# Swapping nanobody side chains against a DUF2147 protein

The surface this nanobody covers is a set of strands and neighbouring loops on a DUF2147 domain-containing protein from Alphaproteobacteria. It combines charged side chains with a cluster of phenylalanines and a leucine. All structures and outcomes here are computer predictions, not measurements, and real binding may differ.

Target: MGTWLTDGGKSHVKIEPCGDKLCGAIVWLQEPNNEDGSAKLDVNNGDESLRGRPILGLGLLTNFAAKSASKWEGGRIYNPEDGKTYRSKLELVDPDTLKVSGCFLFFCKDQTWTRVQ

Starting nanobody: QVQLQESGGGLVQAGGSLKLSCTASGLTRSIEFMGWFRQIARKKREFVASINPGLRTINYLDSVKGRFIISRDDAKNTLYLQMNSLKPEDTAVYYCAALYYNPDSKSIEDIKYWGQGTQVTVSS

Modelled complex:
């Protein structure tokens, strides 16, 4: 499905099939290391056993089921900044523009990601 | 045993103002949703205003936009609703509502914590 620059420009996410769904992982970070030179880790995760895993390579998007040629629903997006997972939808607005939603309760907020490749 | 306590309701003339408060106690972790709902007699509770810090959104019912202002004092675990330019249609019992983070929450029926409500009556 492609590689996408996230809103804010801080990462690239590669989205690809995972079984009959779509999944996505971080494949590039603008700032991959902390000030002390160590790799950025998933330190805000609510599960303490996961906090040692690197942000680079992290699975962010899971379980997106196709609803049409341009829309996927039923997915989840993980935000390492707050350690929380949100319900999510994807929409290809055009070949190079992806709308990514994060939802909690009955409220959603959209982000716009742009194609890198 | 999360408890929500509303205050600030009362009787006010049309065009007037009231400020509602809701204090949360018994929290064991941070709240992901806090908001106000209202119930006009014999109707379903309707959404009025909310703060969702994870999504970084503030949301309002269209009919109250520009008149109501929601705010929160995190140090006091207190939610406020400043209600200005009140109309008789705003007459209702106002409920504070809160929910911990749960990624599967989708609807009003998933909201676990509610206050007892405070009556707001706007006379014409």
């Amino acid at each position: 499905m492609g590689t996408w620059l996230t809103d804010g420009g801080k990462s690239h996410v590669k989205i690809e099939p995972c079984g009959d769904k779509l999944c996505g992982a971080i494949v590039w970070l603008q700032e991959p290391n902390n000030e002390d030179g160590s790799a950025k880790l998933d330190v805000n995760n609510g599960d303490e056993s996961l906090r040692g895993r690197p942000i680079l390579g992290l699975g962010l998007l899971t379980n997106f089921a196709a609803k049409s040629a341009s829309k996927w629903e039923g997915g989840r997006i993980y935000n390492p900044e707050d350690g929380k997972t949100y319900r999510s939808k994807l929409e290809l607005v055009d070949p190079d523009t992806l709308k990514v939603s994060g939802c909690f309760l009955f409220f959603c907020k959209d982000q716009t990601w742009t194609r890198v490749q | 045993q999360v408890q929500l306590q509303e205050s600030g309701g009362g009787l006010v003339q049309a065009g007037g103002s009231l400020k509602l408060s809701c204090t949360a106690s018994g929290l064991t972790r941070s709240i992901e949703f806090m908001g106000w709902f209202r119930q006009i007699a014999r109707k379903k509770r309707e959404f009025v205003a909310s703060i969702n810090p994870g999504l970084r959104t503030i949301n309002y019912l269209d009919s109250v936009k520009g008149r109501f202002i929601i705010s929160r004092d995190d140090a006091k675990n207190t939610l406020y609703l400043q209600m200005n330019s009140l109309k008789p249609e705003d007459t209702a019992v106002y409920y504070c509502a809160a929910l911990y983070y749960n990624p599967d929450s989708k609807s009003i029926e998933d909201i676990k914590y509610w206050g007892q409500g405070t009556q707001v009556t706007v006379s014409s």

Numbering runs sequentially along each chain, without an antibody scheme. The target's strands supply Arg76, Lys84 through Arg87, Phe104, Phe107 and Lys109, and its loops add Glu81, Asp82, Leu105 and Phe106. Every swap is in the binder, and each candidate is built on the running best and compared with it.

## Glycine 54 to asparagine, aspartate 104 to lysine

For this pair, predicted binding is much lower. Binder Gly54 in CDR2 only grazes target Asp82 and Tyr86, while Asp104 in CDR3 forms a salt bridge with target Arg76. Lysine would put like charges together, a plausible problem, but the candidate has no reliable pose and neither swap is isolated.

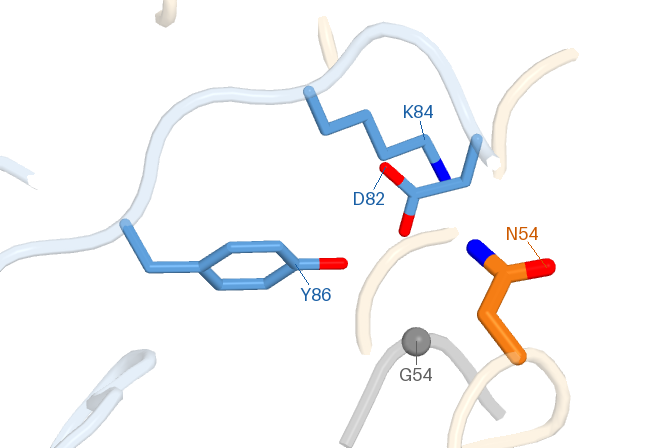
Glycine 54 to asparagine, overlaid on the earlier pose near target Asp82, Lys84 and Tyr86, with the old side chain gray, the new one orange and target residues blue. These views use one predicted model apiece and draw its polar contacts as dashes; some don't hold up in repeat predictions, and the text doesn't count them.

## Asparagine 59 to leucine, serine 107 to aspartate

For this variant, predicted affinity falls relative to the running best. Binder Asn59 in CDR2 rests against target Phe107, and Ser107 in CDR3 brushes target Leu105 and Phe106. A charge beside those greasy residues could be costly, as could reshaping position 59, but the placement is too uncertain to tell.

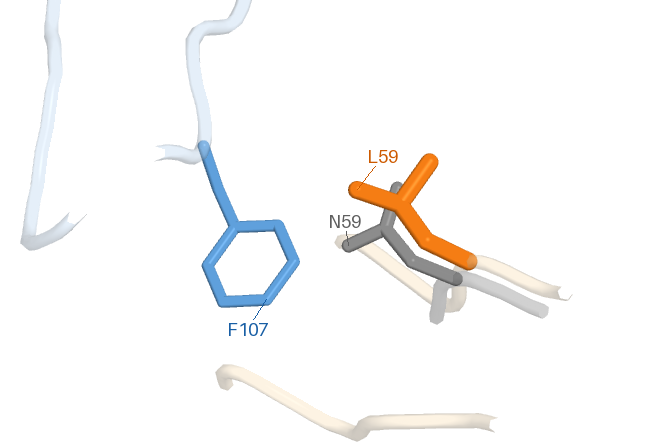
Asparagine 59 to leucine, with target Phe107.

## Tyrosine 101 to phenylalanine

Introducing this swap is expected to lower binding sharply. Binder Tyr101 in CDR3 lies against target Lys84 and hydrogen-bonds to the backbone of target Thr85. Phenylalanine keeps the ring without the hydroxyl. That loss may matter in this particular design, though no dependable pose emerges to confirm it.

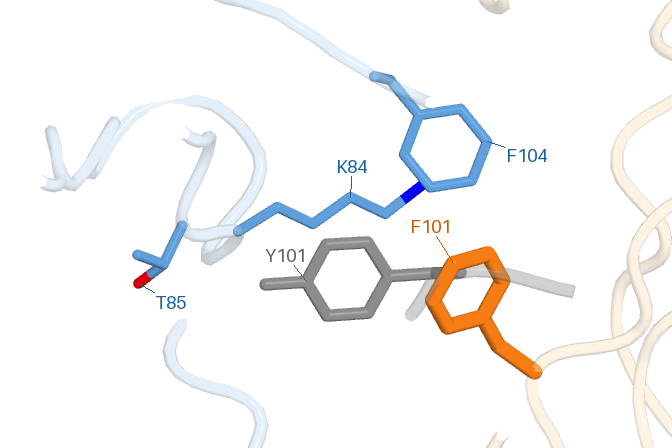
Tyrosine 101 to phenylalanine, overlaid on the earlier pose, with target Lys84, Thr85 and Phe104.

## Proline 103 to valine

With this swap, predicted binding is about steady. Valine keeps this CDR3 position's backbone hydrogen bond to target Arg87 and adds contact with Arg76, Thr85 and Tyr86. Binder Tyr101 also reaches target Phe104. The extra contacts bring no clear benefit, so the starting design remains the running best.

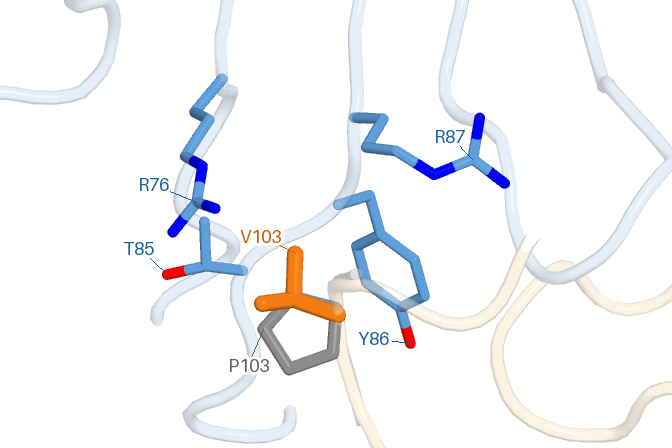
Proline 103 to valine, with target Arg76, Thr85, Tyr86 and Arg87.

## Tyrosine 101 to tryptophan, isoleucine 111 to valine

This variant's computed affinity falls steeply, and it cannot be placed with confidence. Tryptophan puts a larger ring beside target Lys84 and Thr85, while valine shortens a CDR3 side chain that touches target Leu105. Crowding at one site or a gap at the other could be responsible.

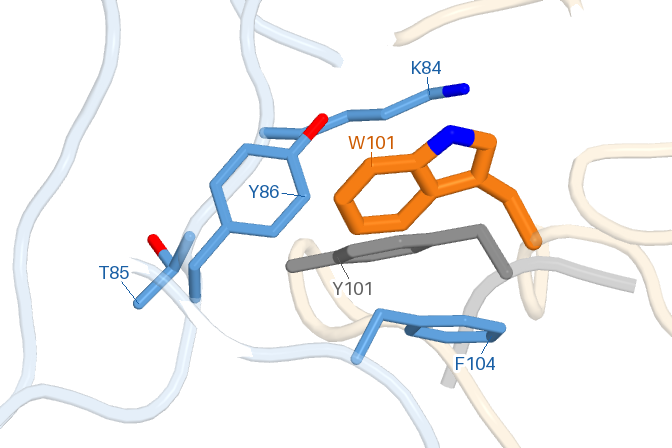
Tyrosine 101 to tryptophan, overlaid on the earlier pose, with target Lys84, Thr85, Tyr86 and Phe104.

## Serine 50 to leucine, proline 103 to histidine

Introducing these swaps is predicted to weaken binding greatly. Binder Ser50 in CDR2 sits against target Phe107, and Pro103 bonds through its backbone to target Arg87. Both replacements are bulkier and might not fit, but without a credible pose neither can be singled out.

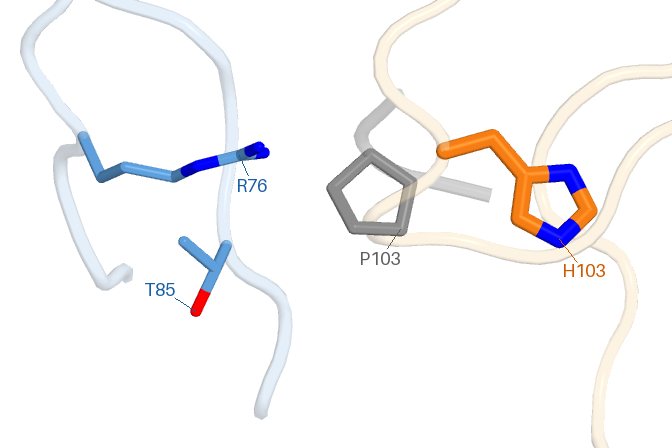
Proline 103 to histidine, with target Arg76 and Thr85.

## Proline 103 to glutamine

For glutamine here, modelled binding is roughly unchanged. The backbone bond to target Arg87 gives way to hydrogen bonds with Arg76 and contact with Thr85. Binder Arg56 gains a salt bridge to target Glu81, and binder Ser105 meets target Phe104. It looks like an even trade, and the swap is not kept.

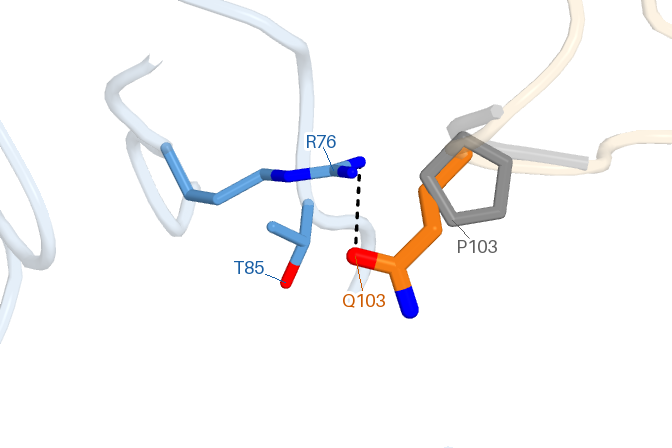
Proline 103 to glutamine, with target Arg76 and Thr85.

## Asparagine 59 to valine

For this variant, predicted affinity falls. Valine touches target Phe107 just as asparagine does, and binder Arg56 picks up a salt bridge to target Glu81, so the contacts don't explain the drop. Along with the leucine candidate, this hints that greasier is not better at position 59.

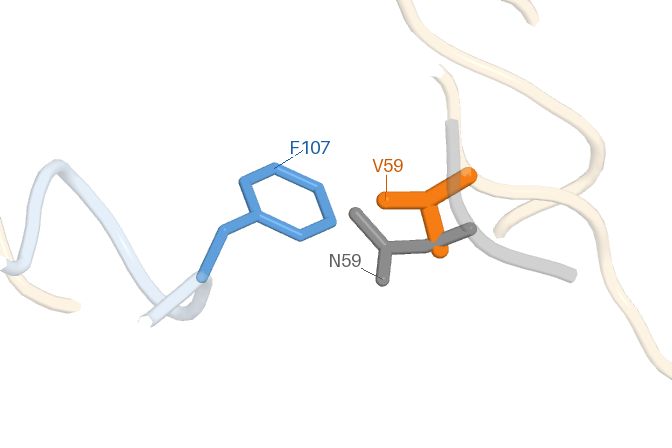
Asparagine 59 to valine, with target Phe107.

## Phenylalanine 33 to tyrosine, tyrosine 101 to glycine

Introducing this pair is expected to cut binding severely, leaving no trustworthy pose. Binder Phe33 in CDR1 nestles among target Phe104, Leu105 and Phe107, where a hydroxyl may be unwelcome. Glycine removes the whole ring that lies along target Lys84. Either could hurt.

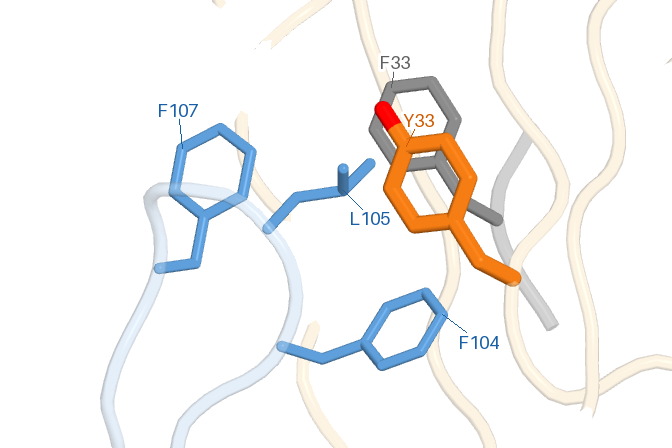
Phenylalanine 33 to tyrosine, with target Phe104, Leu105 and Phe107.

## Leucine 55 to phenylalanine

For this swap, predicted binding is higher, and it becomes the running best. Leu55 in CDR2 contacts target Tyr86, Gly102, Cys103, Phe104 and Phe107, whereas phenylalanine lies against the Glu81 and Asp82 loop.

The neighbours rearrange too. Binder Asn52 meets target Phe107, Pro53 and Tyr101 replace Glu32 and Leu99 against target Phe104, and binder Thr57 leaves target Lys109. The gain may come from this overall reseating more than from the ring itself.

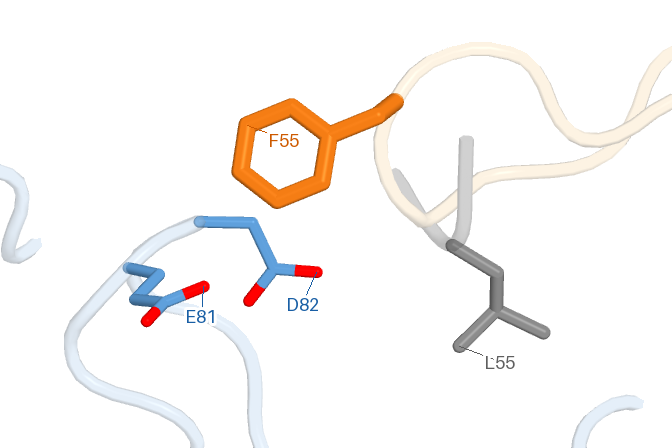
Leucine 55 to phenylalanine, with the old binder overlaid on the new pose, beside target Glu81 and Asp82.

## Lysine 106 to leucine

Relative to the running best, this variant's predicted affinity drops sharply. Binder Lys106 in CDR3 runs alongside target Arg87. A wholly nonpolar side chain may suit that charged neighbour poorly, though the model finds no convincing pose to check.

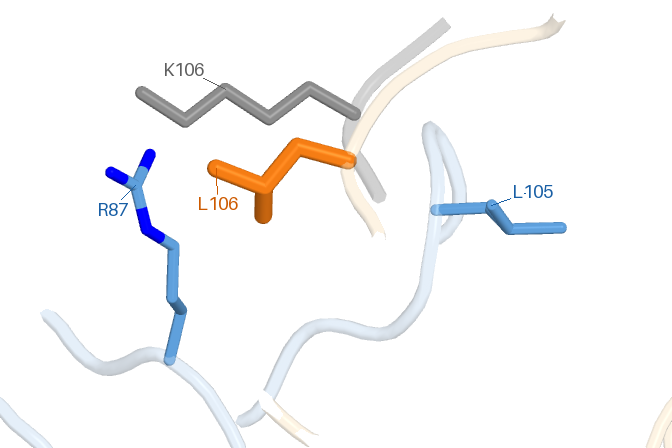
Lysine 106 to leucine, with target Arg87 and Leu105.

## Leucine 99 to methionine, lysine 106 to threonine

Introducing these swaps is predicted to raise binding, and both are carried forward. In CDR3, Leu99 only skims target Phe104 and Leu105, while the longer, flexible methionine settles against Phe104. Threonine keeps contact with target Arg87, staying polar while shedding a positive charge. Binder Gly54 also gains a backbone hydrogen bond to target Tyr86. Either swap could account for the improvement.

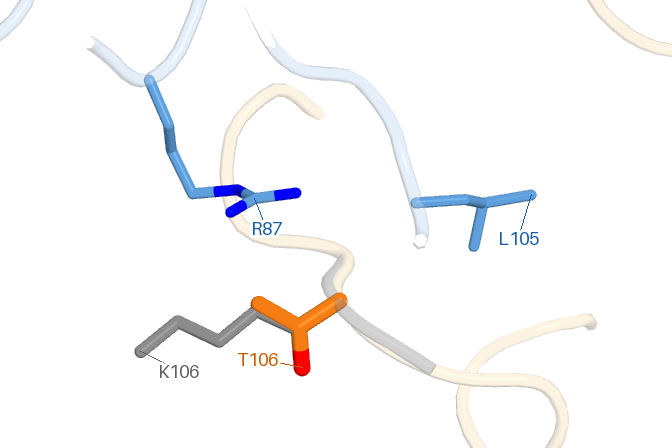
Lysine 106 to threonine, with target Arg87 and Leu105.

## Phenylalanine 55 to tryptophan, serine 105 to phenylalanine

For this pair, computed binding is far lower. Tryptophan leaves the target's acidic loop for Tyr86, Gly102, Lys109 and Gln111, and binder Pro53 loses touch with target Lys84. Binder Ser105 in CDR3 makes backbone hydrogen bonds with target Arg87 and Leu105, but phenylalanine merely brushes them. Losing those bonds is a likely cost, although the tryptophan may contribute.

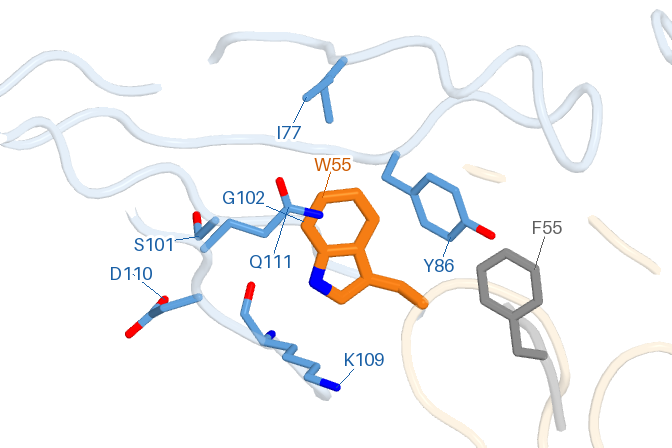
Phenylalanine 55 to tryptophan, with the old binder overlaid on the new pose, near target Tyr86, Gly102, Lys109 and Gln111.

## Tyrosine 101 to threonine, isoleucine 108 to tryptophan

This variant's expected affinity falls a long way, with no secure placement. Threonine probably cannot span target Lys84 and Phe104 as the tyrosine ring does. Tryptophan also adds considerable bulk in CDR3, where Ile108 only grazes target Phe106. Their effects cannot be separated.

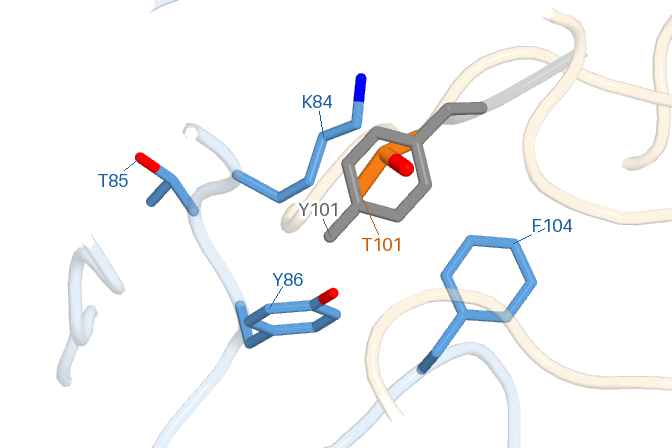
Tyrosine 101 to threonine, with target Lys84, Thr85, Tyr86 and Phe104.

## Tyrosine 101 to phenylalanine, proline 103 to valine

Introducing these together is predicted to raise binding, giving a new running best. Phe101 gives up the hydrogen bond to target Thr85 but lies across Lys84, Thr85, Tyr86 and Phe104. Val103 keeps the backbone bond to target Arg87 and adds Arg76 and Tyr86, while binder Pro53 loses target Lys84.

In the starting design, this phenylalanine fares very badly and the valine is neutral. The hydroxyl is evidently dispensable here, perhaps because of the valine, the intervening swaps, or both.

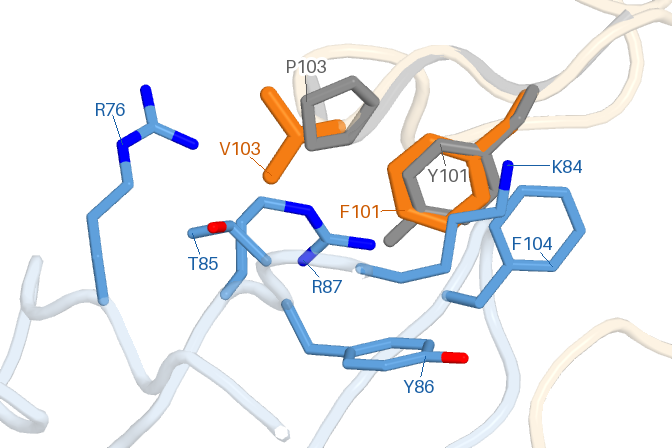
Tyrosine 101 to phenylalanine and proline 103 to valine, with target Arg76, Lys84, Thr85, Tyr86, Arg87 and Phe104.

## Asparagine 52 to isoleucine, serine 105 to alanine

For this pair, predicted binding is lower. Ile52 in CDR2 still touches target Phe107, and Ala105 preserves the backbone bonds to target Arg87 and Leu105. The changes appear elsewhere: binder Gly54 loses its bond to target Tyr86, Pro53 leaves target Phe104, Glu32 trades contact with target Lys84 for Phe104, and Phe55 gains target Tyr86 and Gly102. A disturbed CDR2 may be the cause, though neither swap is isolated.

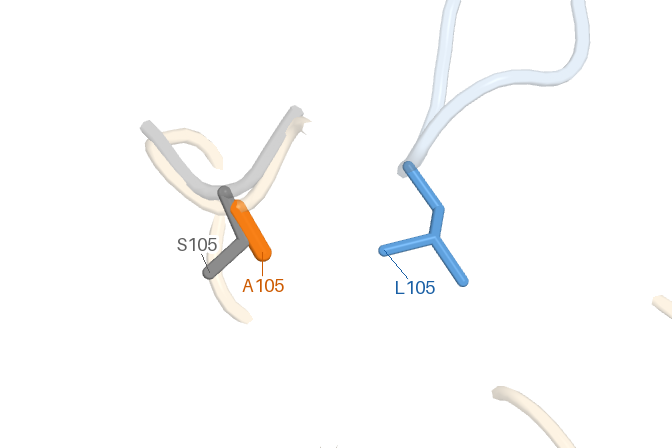
Serine 105 to alanine, with target Leu105.

## What this target wants from a binder

The best design overall carries leucine 55 to phenylalanine, leucine 99 to methionine, tyrosine 101 to phenylalanine, proline 103 to valine and lysine 106 to threonine. Its predicted binding is far better than the starting design's, and its interface is modelled confidently.

Final nanobody: QVQLQESGGGLVQAGGSLKLSCTASGLTRSIEFMGWFRQIARKKREFVASINPGFRTINYLDSVKGRFIISRDDAKNTLYLQMNSLKPEDTAVYYCAAMYFNVDSTSIEDIKYWGQGTQVTVSS

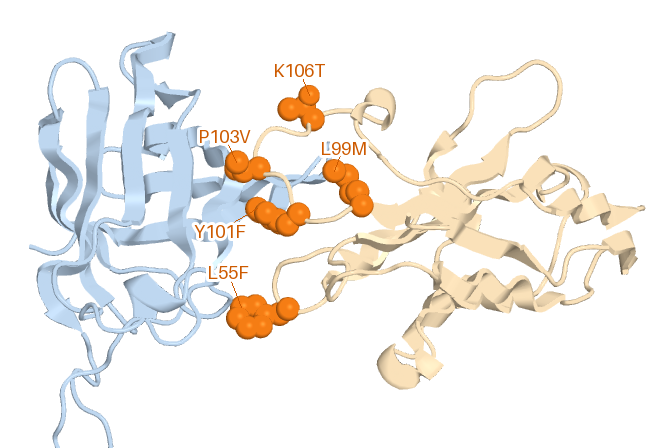
The final complex, with the target pale blue, the binder pale orange and side chains that differ from the start as orange spheres.

The predictions favor nonpolar cover for the target's Phe104 through Phe107, supplied by binder Phe33, Phe37, Phe47, Pro53, Met99 and Ile111. They also favor a six-membered aromatic ring at binder position 101, across target Lys84 through Tyr86, and phenylalanine at 55, beside target Glu81.

Around that core, the favored design pairs acids with the target's bases: binder Glu32 with Lys84, and binder Asp104 with Arg76. Binder Gly54, Val103 and Ser105 provide backbone hydrogen bonds, with compact side chains at 103 and 105 and a small polar one at 106 beside target Arg87.

The predictions argue against leucine at binder position 106 and against nonpolar replacements for Asn59. Less certainly, since these come only in pairs, they disfavor isoleucine at 52, a positive charge at 104, bulk at 50 or 105, and tryptophan or small residues at 101. Extra contacts alone do not guarantee a predicted gain, and a swap that disappoints in one design can be worth retrying once its neighbours change.